Designing a minibinder against a YbaK domain protein

An exposed beta strand poses a particular chemical problem. Its backbone amides and carbonyls are already satisfied by water, so a binder must replace those hydrogen bonds while accommodating the greasy and charged side chains around them. Such a strand, with a helix and loops nearby, forms the site on our target, a YbaK/aminoacyl-tRNA synthetase-associated domain-containing protein from Actinomycetes.

Target sequence: MENPSRTPPPLPPAAALLAAVGVEFVVHRHVEIRTEADIRERTGFTPENIKNSLRTMAFTAGHETLALAAIPGLERLRYGRLAAALGVSRSALKPADEAGLARLGMECGGVSPVCGDPSVTVVFDAAVLRMGRVLFGSGRPDSTVEADAAELIRIVPGAIVTDITST

Starting minibinder, 75 residues: MEKEQVFTISDKNKELLLEELKKHGLKLPGEKEGGVPIEVEFEKDKDGNIRFVFIINSPLSFEETKEIVKKVKER

In silico complex, binder last:
Amino acid sequence: MENPSRTPPPLPPAAALLAAVGVEFVVHRHVEIRTEADIRERTGFTPENIKNSLRTMAFTAGHETLALAAIPGLERLRYGRLAAALGVSRSALKPADEAGLARLGMECGGVSPVCGDPSVTVVFDAAVLRMGRVLFGSGRPDSTVEADAAELIRIVPGAIVTDITST
Amino acid sequence: MEKEQVFTISDKNKELLLEELKKHGLKLPGEKEGGVPIEVEFEKDKDGNIRFVFIINSPLSFEETKEIVKKVKER
Repeated sequence: MENPSRTPPPLPPAAALLAAVGVEFVVHRHVEIRTEADIRERTGFTPENIKNSLRTMAFTAGHETLALAAIPGLERLRYGRLAAALGVSRSALKPADEAGLARLGMECGGVSPVCGDPSVTVVFDAAVLRMGRVLFGSGRPDSTVEADAAELIRIVPGAIVTDITST
Repeated sequence: MEKEQVFTISDKNKELLLEELKKHGLKLPGEKEGGVPIEVEFEKDKDGNIRFVFIINSPLSFEETKEIVKKVKER
């Protein structure tokens, strides 16, 4: 009797980009998550993992320009600061819908700060630089990537690093 | 939940990496006895050269594994 040989599933989009530039990482494969409660209850991530996670949100910023904002998972985004970093008014910032996520190659529940499209501006909260190893979206809702935050910021072309969370 | 640790590696390091993992109490596929069972997979680029190693469900931390890979690459 033979046990079928296992080829690992294809890397999710963010992991594939990290691999292409030689950044080391972990892929955590889990059930699909749609909510923050799913993360705590359905994945097996520890409270420390969740504390050291990034929350990434996608926006349109004016015309069809896309932007990503990545902040520590327990923090809250300051929309005005994000708009200033992007050089747009607050009213030009709108959450991306599923069509916008599809343009990023991402699915709901899997938004990632790692994006290969140079026309997309990625803004990291300044605190992210000092978080060490972080968990973040893979582009897919059933996997999560773990890598060093400084490496992550280094490999994203034109990444903006500025304070987008503080009160 | 399945954990995949992924590192860049080359063909010349493959066998030494496998030896080092076994020294750390891990059991590779196809071995009769040993430590904790894991899976190790190598993925190749378009030219057939190994680019990645996937170390699947290892009890070693990422940092422990990173040090093993670093030592292997230094040889």

All structures here are computed, and each mutation's effect is inferred from a predicted interface score, not measured.

The binder's first strand pairs with the target's strand: binder Glu2, Glu4 and Val6 make backbone hydrogen bonds with target Arg29, Val27 and Phe25, respectively. The binder's fourth strand and second helix add phenylalanine contacts. Each mutant is built on, and compared with, the best design so far, called the template.

We begin with leucine in place of Lys3, in the binder's first strand, and computed binding goes down. Lys3 lies against target Val26 and His28, whereas the mutant cannot be placed reliably on the target. A long, flexible side chain with a polar tip may suit that partly polar surface better than a branched hydrocarbon.

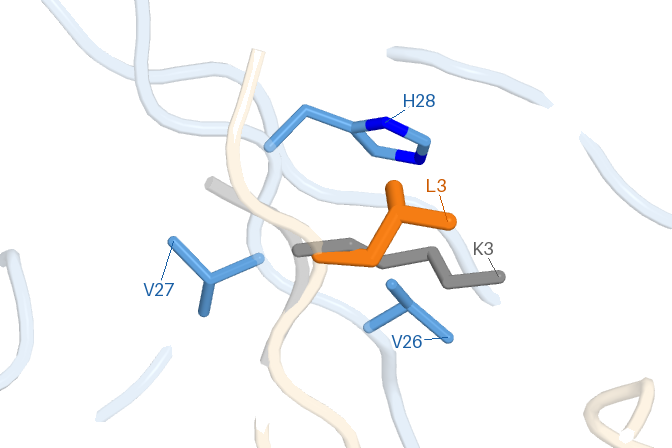
Leucine in place of Lys3 near target Val26, Val27 and His28, with the old side chain gray, the new one orange and target residues blue. Throughout, dashed lines are the polar contacts of just the one model drawn; the text follows the consensus of the predictions, so the two can differ.

Glutamate in place of Pro29, in a binder loop, gives a far better predicted binder, which becomes the template. Neither residue keeps a contact with the target. Elsewhere, binder Thr8 gains a backbone hydrogen bond to target Glu24, and binder Phe54 leaves target Pro8. The effect seems indirect, perhaps through loop flexibility or charge, and the contacts do not settle it.

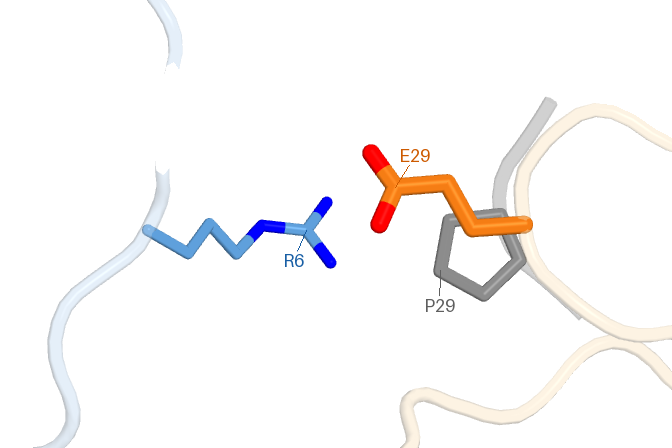
Glutamate in place of Pro29, with target Arg6.

With lysine in place of Glu4 and arginine in place of Gln5, computed binding falls sharply. In the template, Glu4 forms a salt bridge with target Arg29 and Gln5 rests on target Val26; the mutant has no dependable docked position. Repulsion between the new positive charges and Arg29 is a plausible cause.

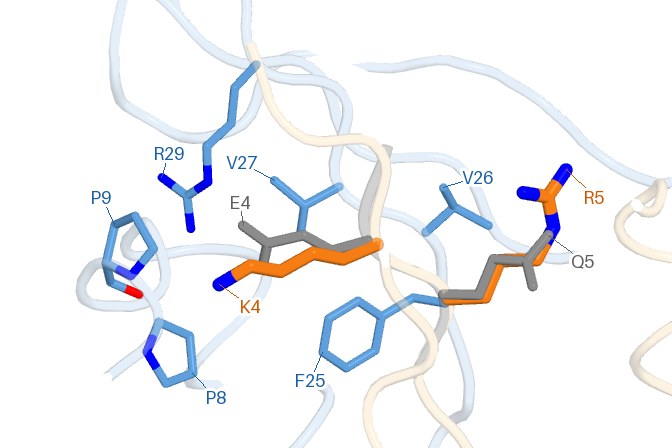
Lysine in place of Glu4 and arginine in place of Gln5, overlaid on the template's pose, with target Pro8, Pro9, Phe25, Val26, Val27 and Arg29.

Glutamine in place of Glu4, with tryptophan in place of Gln5, is far inferior by the score. Again the binding geometry is uncertain. Glutamine resembles glutamate but cannot form the salt bridge, and tryptophan may be too bulky beside target Val26. Either could be responsible.

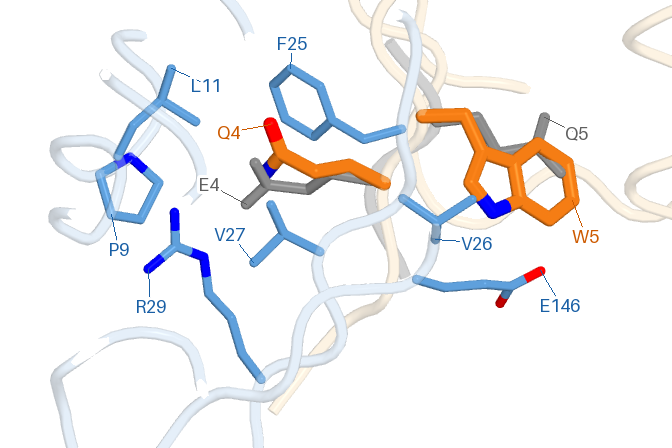
Glutamine in place of Glu4 and tryptophan in place of Gln5, overlaid on the template's pose, with target Pro9, Leu11, Phe25, Val26, Val27, Arg29 and Glu146.

The next mutant has asparagine in place of Gln5 and arginine in place of Glu29, and it is a poorer predicted binder. Shorter by a methylene, asparagine only grazes target Phe25 and Val26, where glutamine sits against Val26. Binder position 29 still makes no lasting contact, although its charge reversal could also matter.

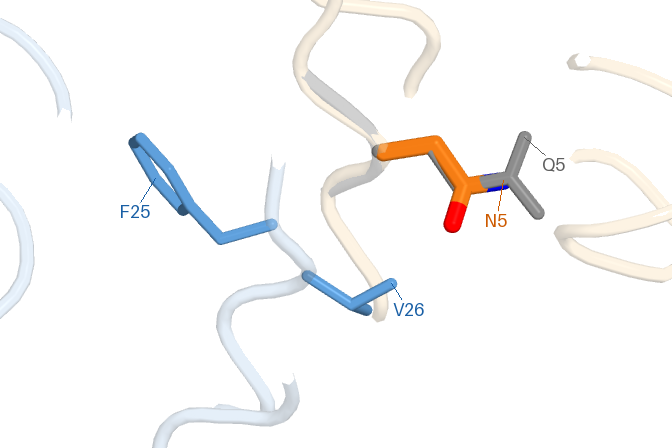
Asparagine in place of Gln5, with target Phe25 and Val26.

Leucine in place of Glu43, in the third strand, and asparagine in place of Phe52, in the fourth, are together expected to enhance affinity. Where Phe52 leans on target Ala19, Asn52 hydrogen bonds to that residue's backbone. Leu43 brushes target Leu11, while Glu43 has no regular partner. These gains may outweigh the loss of Gln5's contact with target Val26 and of Thr8's hydrogen bonding to target Glu24. Both mutations enter the template.

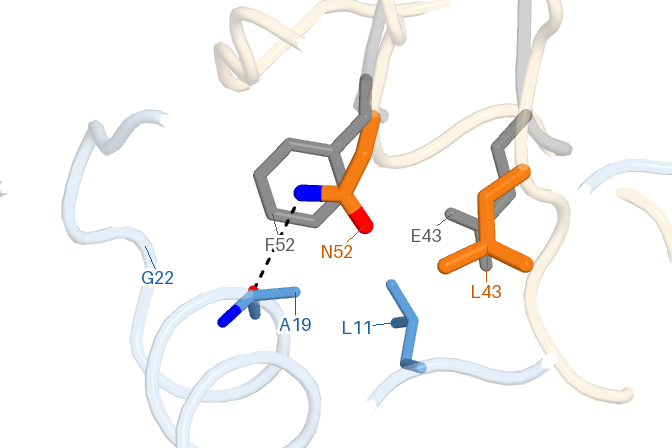
Asparagine in place of Phe52 and leucine in place of Glu43, with target Leu11, Ala19 and Gly22.

Asparagine in place of Phe7, with tyrosine in place of Phe54, makes a much poorer predicted binder. The template's rings cover target Glu24 and Leu11, respectively, but no trustworthy complex emerges for the mutant. Both mutations add polarity to packing positions, and this pair cannot separate their effects.

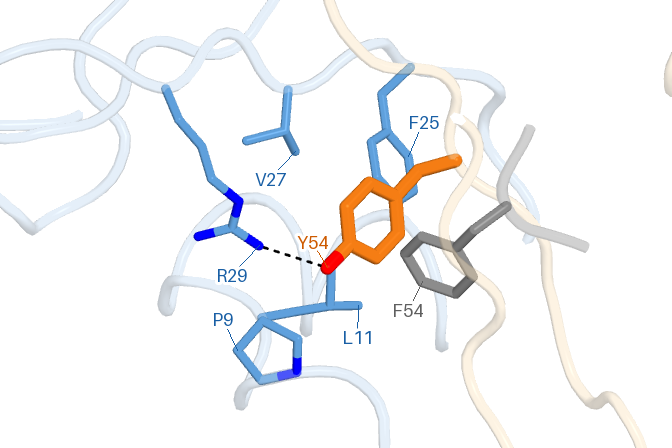
Tyrosine in place of Phe54, with target Pro9, Leu11, Phe25, Val27 and Arg29.

When alanine in place of Leu28 accompanies tyrosine in place of Phe54, computed binding drops steeply. Tyr54 keeps the contact with target Leu11 and also touches target Pro9, hydrogen bonding to its backbone. Other gains include a salt bridge from binder Lys73 to target Glu24, so the contacts do not explain the drop. Position 28, in the second strand, lies off the interface, though shrinking it could loosen the binder's fold.

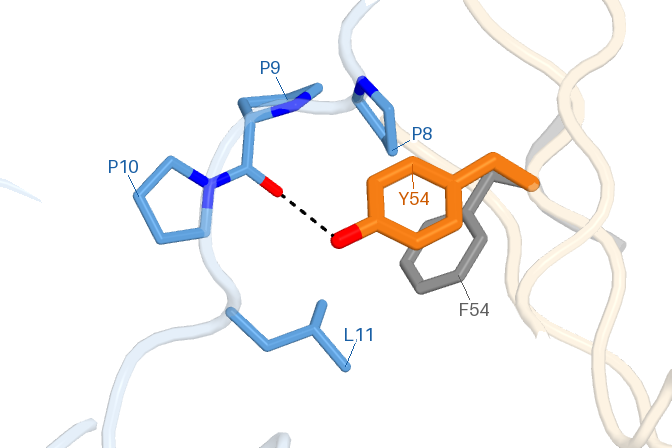
Tyrosine in place of Phe54, with target Pro8, Pro9, Pro10 and Leu11.

Methionine in place of Phe7 and threonine in place of Glu41 are expected to reduce affinity greatly. Met7 still lies on target Glu24, and third-strand position 41 trades a glancing contact with target Arg6 for packing against target Pro8. Binder Thr8 exchanges packing for hydrogen bonds, while binder Lys66 loses the salt bridge it makes to target Glu24 in the template. That loss may contribute, but neither mutation can be singled out.

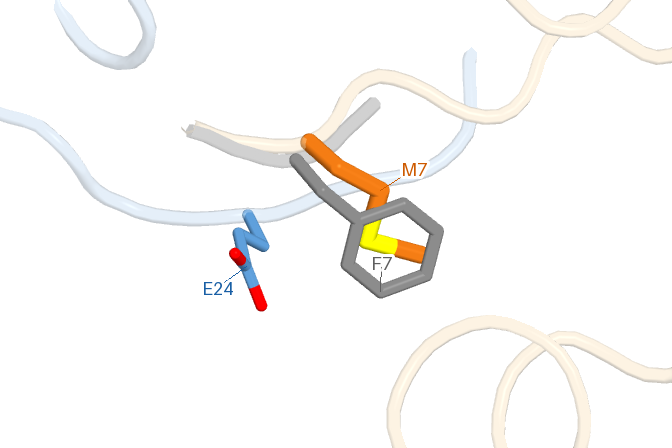
Methionine in place of Phe7, with target Glu24.

Leucine in place of Phe7 and methionine in place of Phe54 leave computed binding about the same, and the template is kept. The new side chains take over the contacts with target Glu24 and Leu11, suggesting that nonpolar bulk can serve without an aromatic ring. The Lys66 salt bridge is lost here too, but binder Lys73 pairs with Glu24 instead.

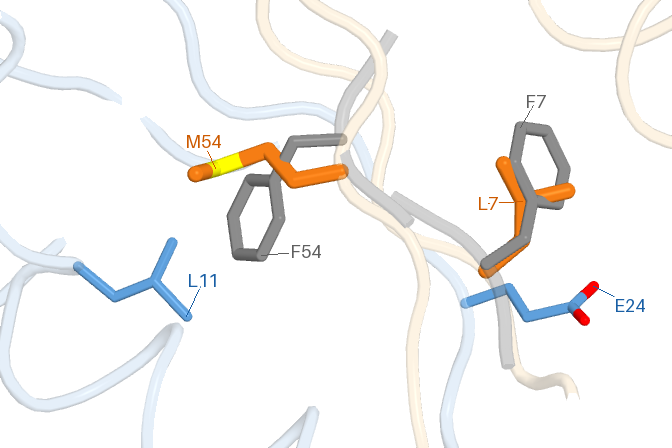
Methionine in place of Phe54 and leucine in place of Phe7, with target Leu11 and Glu24.

Tyrosine in place of Phe54, on its own, is far inferior by the score. The ring stays on target Leu11 and also reaches target Pro8, so lost packing is no explanation. Perhaps the hydroxyl is costly to strip of water in this nonpolar patch, which would fit the tolerance of phenylalanine and methionine. This mutation could by itself account for both earlier results with Tyr54.

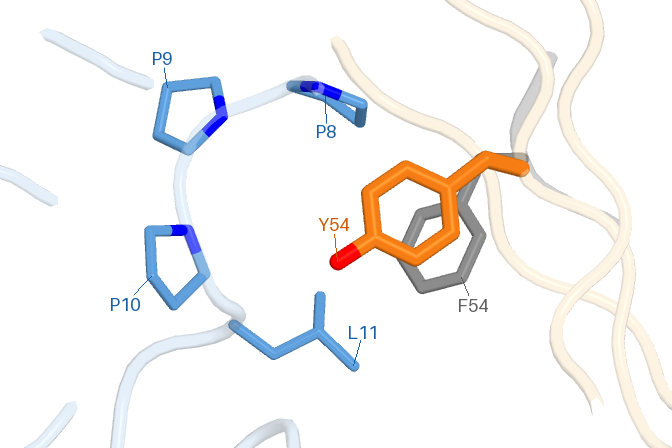
Tyrosine in place of Phe54, beside target Pro8, Pro9, Pro10 and Leu11.

Computed binding goes down markedly with lysine in place of Asn52. Lysine preserves the hydrogen bond to the backbone of target Ala19 and lies against that residue, and binder Gln5 returns to target Val26. However, binder Thr8 comes off target Gly22 and the Lys66 salt bridge disappears. The longer, charged side chain may disturb how the neighboring interface sits.

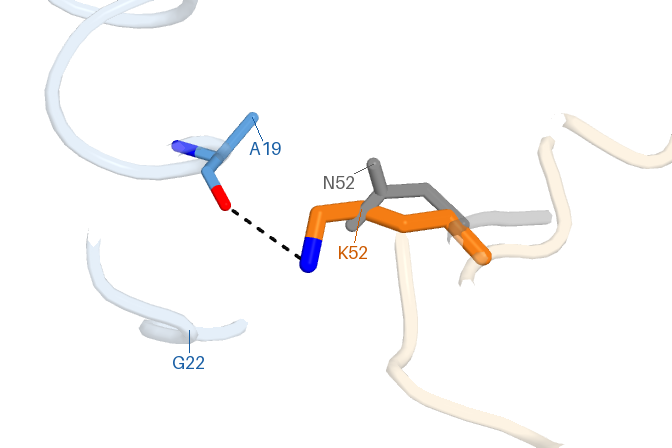
Lysine in place of Asn52, with target Ala19 and Gly22.

A mutant with asparagine in place of Glu4 and serine in place of Val6 is a far poorer predicted binder. Backbone pairing survives, but position 4 loses its packing and salt bridge with target Arg29, which binder Glu2 picks up. Ser6 still touches target Phe25, while binder Phe62 no longer does. Strand pairing alone thus appears insufficient, and serine offers the aromatic ring less nonpolar surface than valine.

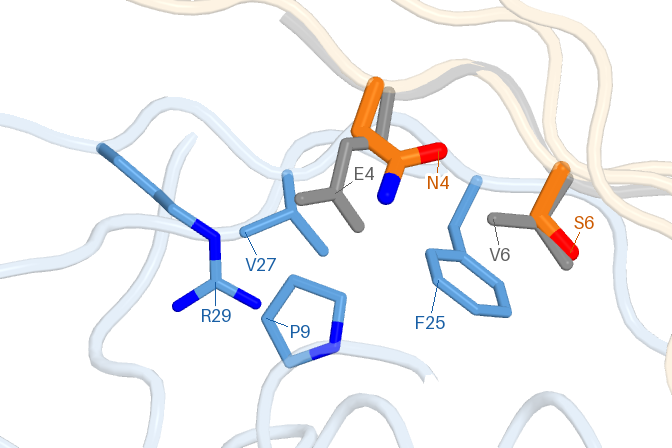
Asparagine in place of Glu4 and serine in place of Val6, with target Pro9, Phe25, Val27 and Arg29.

Glycine in place of Glu39, with serine in place of Glu63, is superior by the score, and both are carried forward. Third-strand Glu39 forms a salt bridge with target Arg6, and Glu63, in the second helix, skims target Arg133; neither replacement holds a contact. Binder Phe62 also leaves target Phe25, while binder Arg51 settles against target Ala20. These changes do not readily explain the gain, but they suggest that some salt bridges are dispensable.

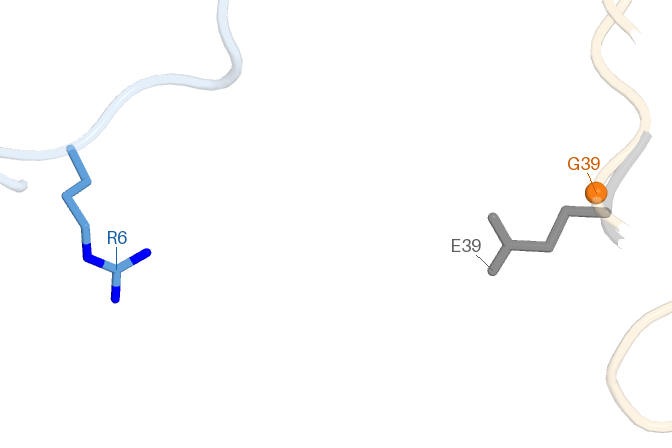
Glycine in place of Glu39, with target Arg6.

Alanine in place of Glu2 and glutamine in place of Val6 are expected to reduce affinity substantially. Both positions keep their backbone hydrogen bonds, and Gln6 still meets target Phe25. Yet the binder shifts, pulling its Arg51 and Asn52 away from target Ala20 and Ala19. A larger polar residue at position 6, or the loss of an acid near target Arg29, might drive the movement.

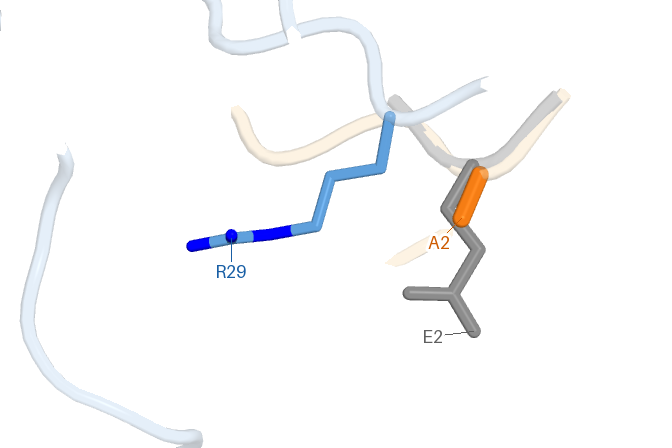
Alanine in place of Glu2, with target Arg29.

The best design overall therefore carries Glu29, Gly39, Leu43, Asn52 and Ser63. It is a far better predicted binder than the start, and its interface is modelled with confidence.

Final sequence: MEKEQVFTISDKNKELLLEELKKHGLKLEGEKEGGVPIGVEFLKDKDGNIRNVFIINSPLSFSETKEIVKKVKER

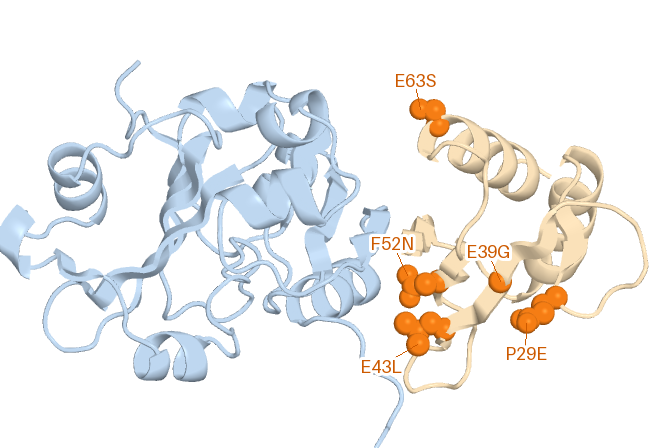
The whole final complex, with the target pale blue, the binder pale orange and side chains that differ from the start as orange spheres.

For this target, the predictions favor a binder strand that pairs through positions 2, 4 and 6 with target Arg29, Val27 and Phe25, flanked by binder Met1 against target His30 and the Thr43 to Phe45 loop, and binder Thr8 against target Gly22. Along that strand they favor lysine at 3 and, on the evidence of paired mutations, glutamate at 4 for target Arg29 and a compact nonpolar residue at 6 for target Phe25.

Around the strand, they favor phenylalanine or leucine at 7, phenylalanine or methionine at 54 over target Leu11, and a small amide at 52 for the backbone of target Ala19. Binder Phe62 and Lys66 add packing and a salt bridge at target Glu24, and glutamate is preferred to proline at binder position 29 despite making no direct contact. The predictions disfavor leucine at 3, lysine at 52 and tyrosine at 54, along with combinations that remove the acid at 4 or make position 6 polar.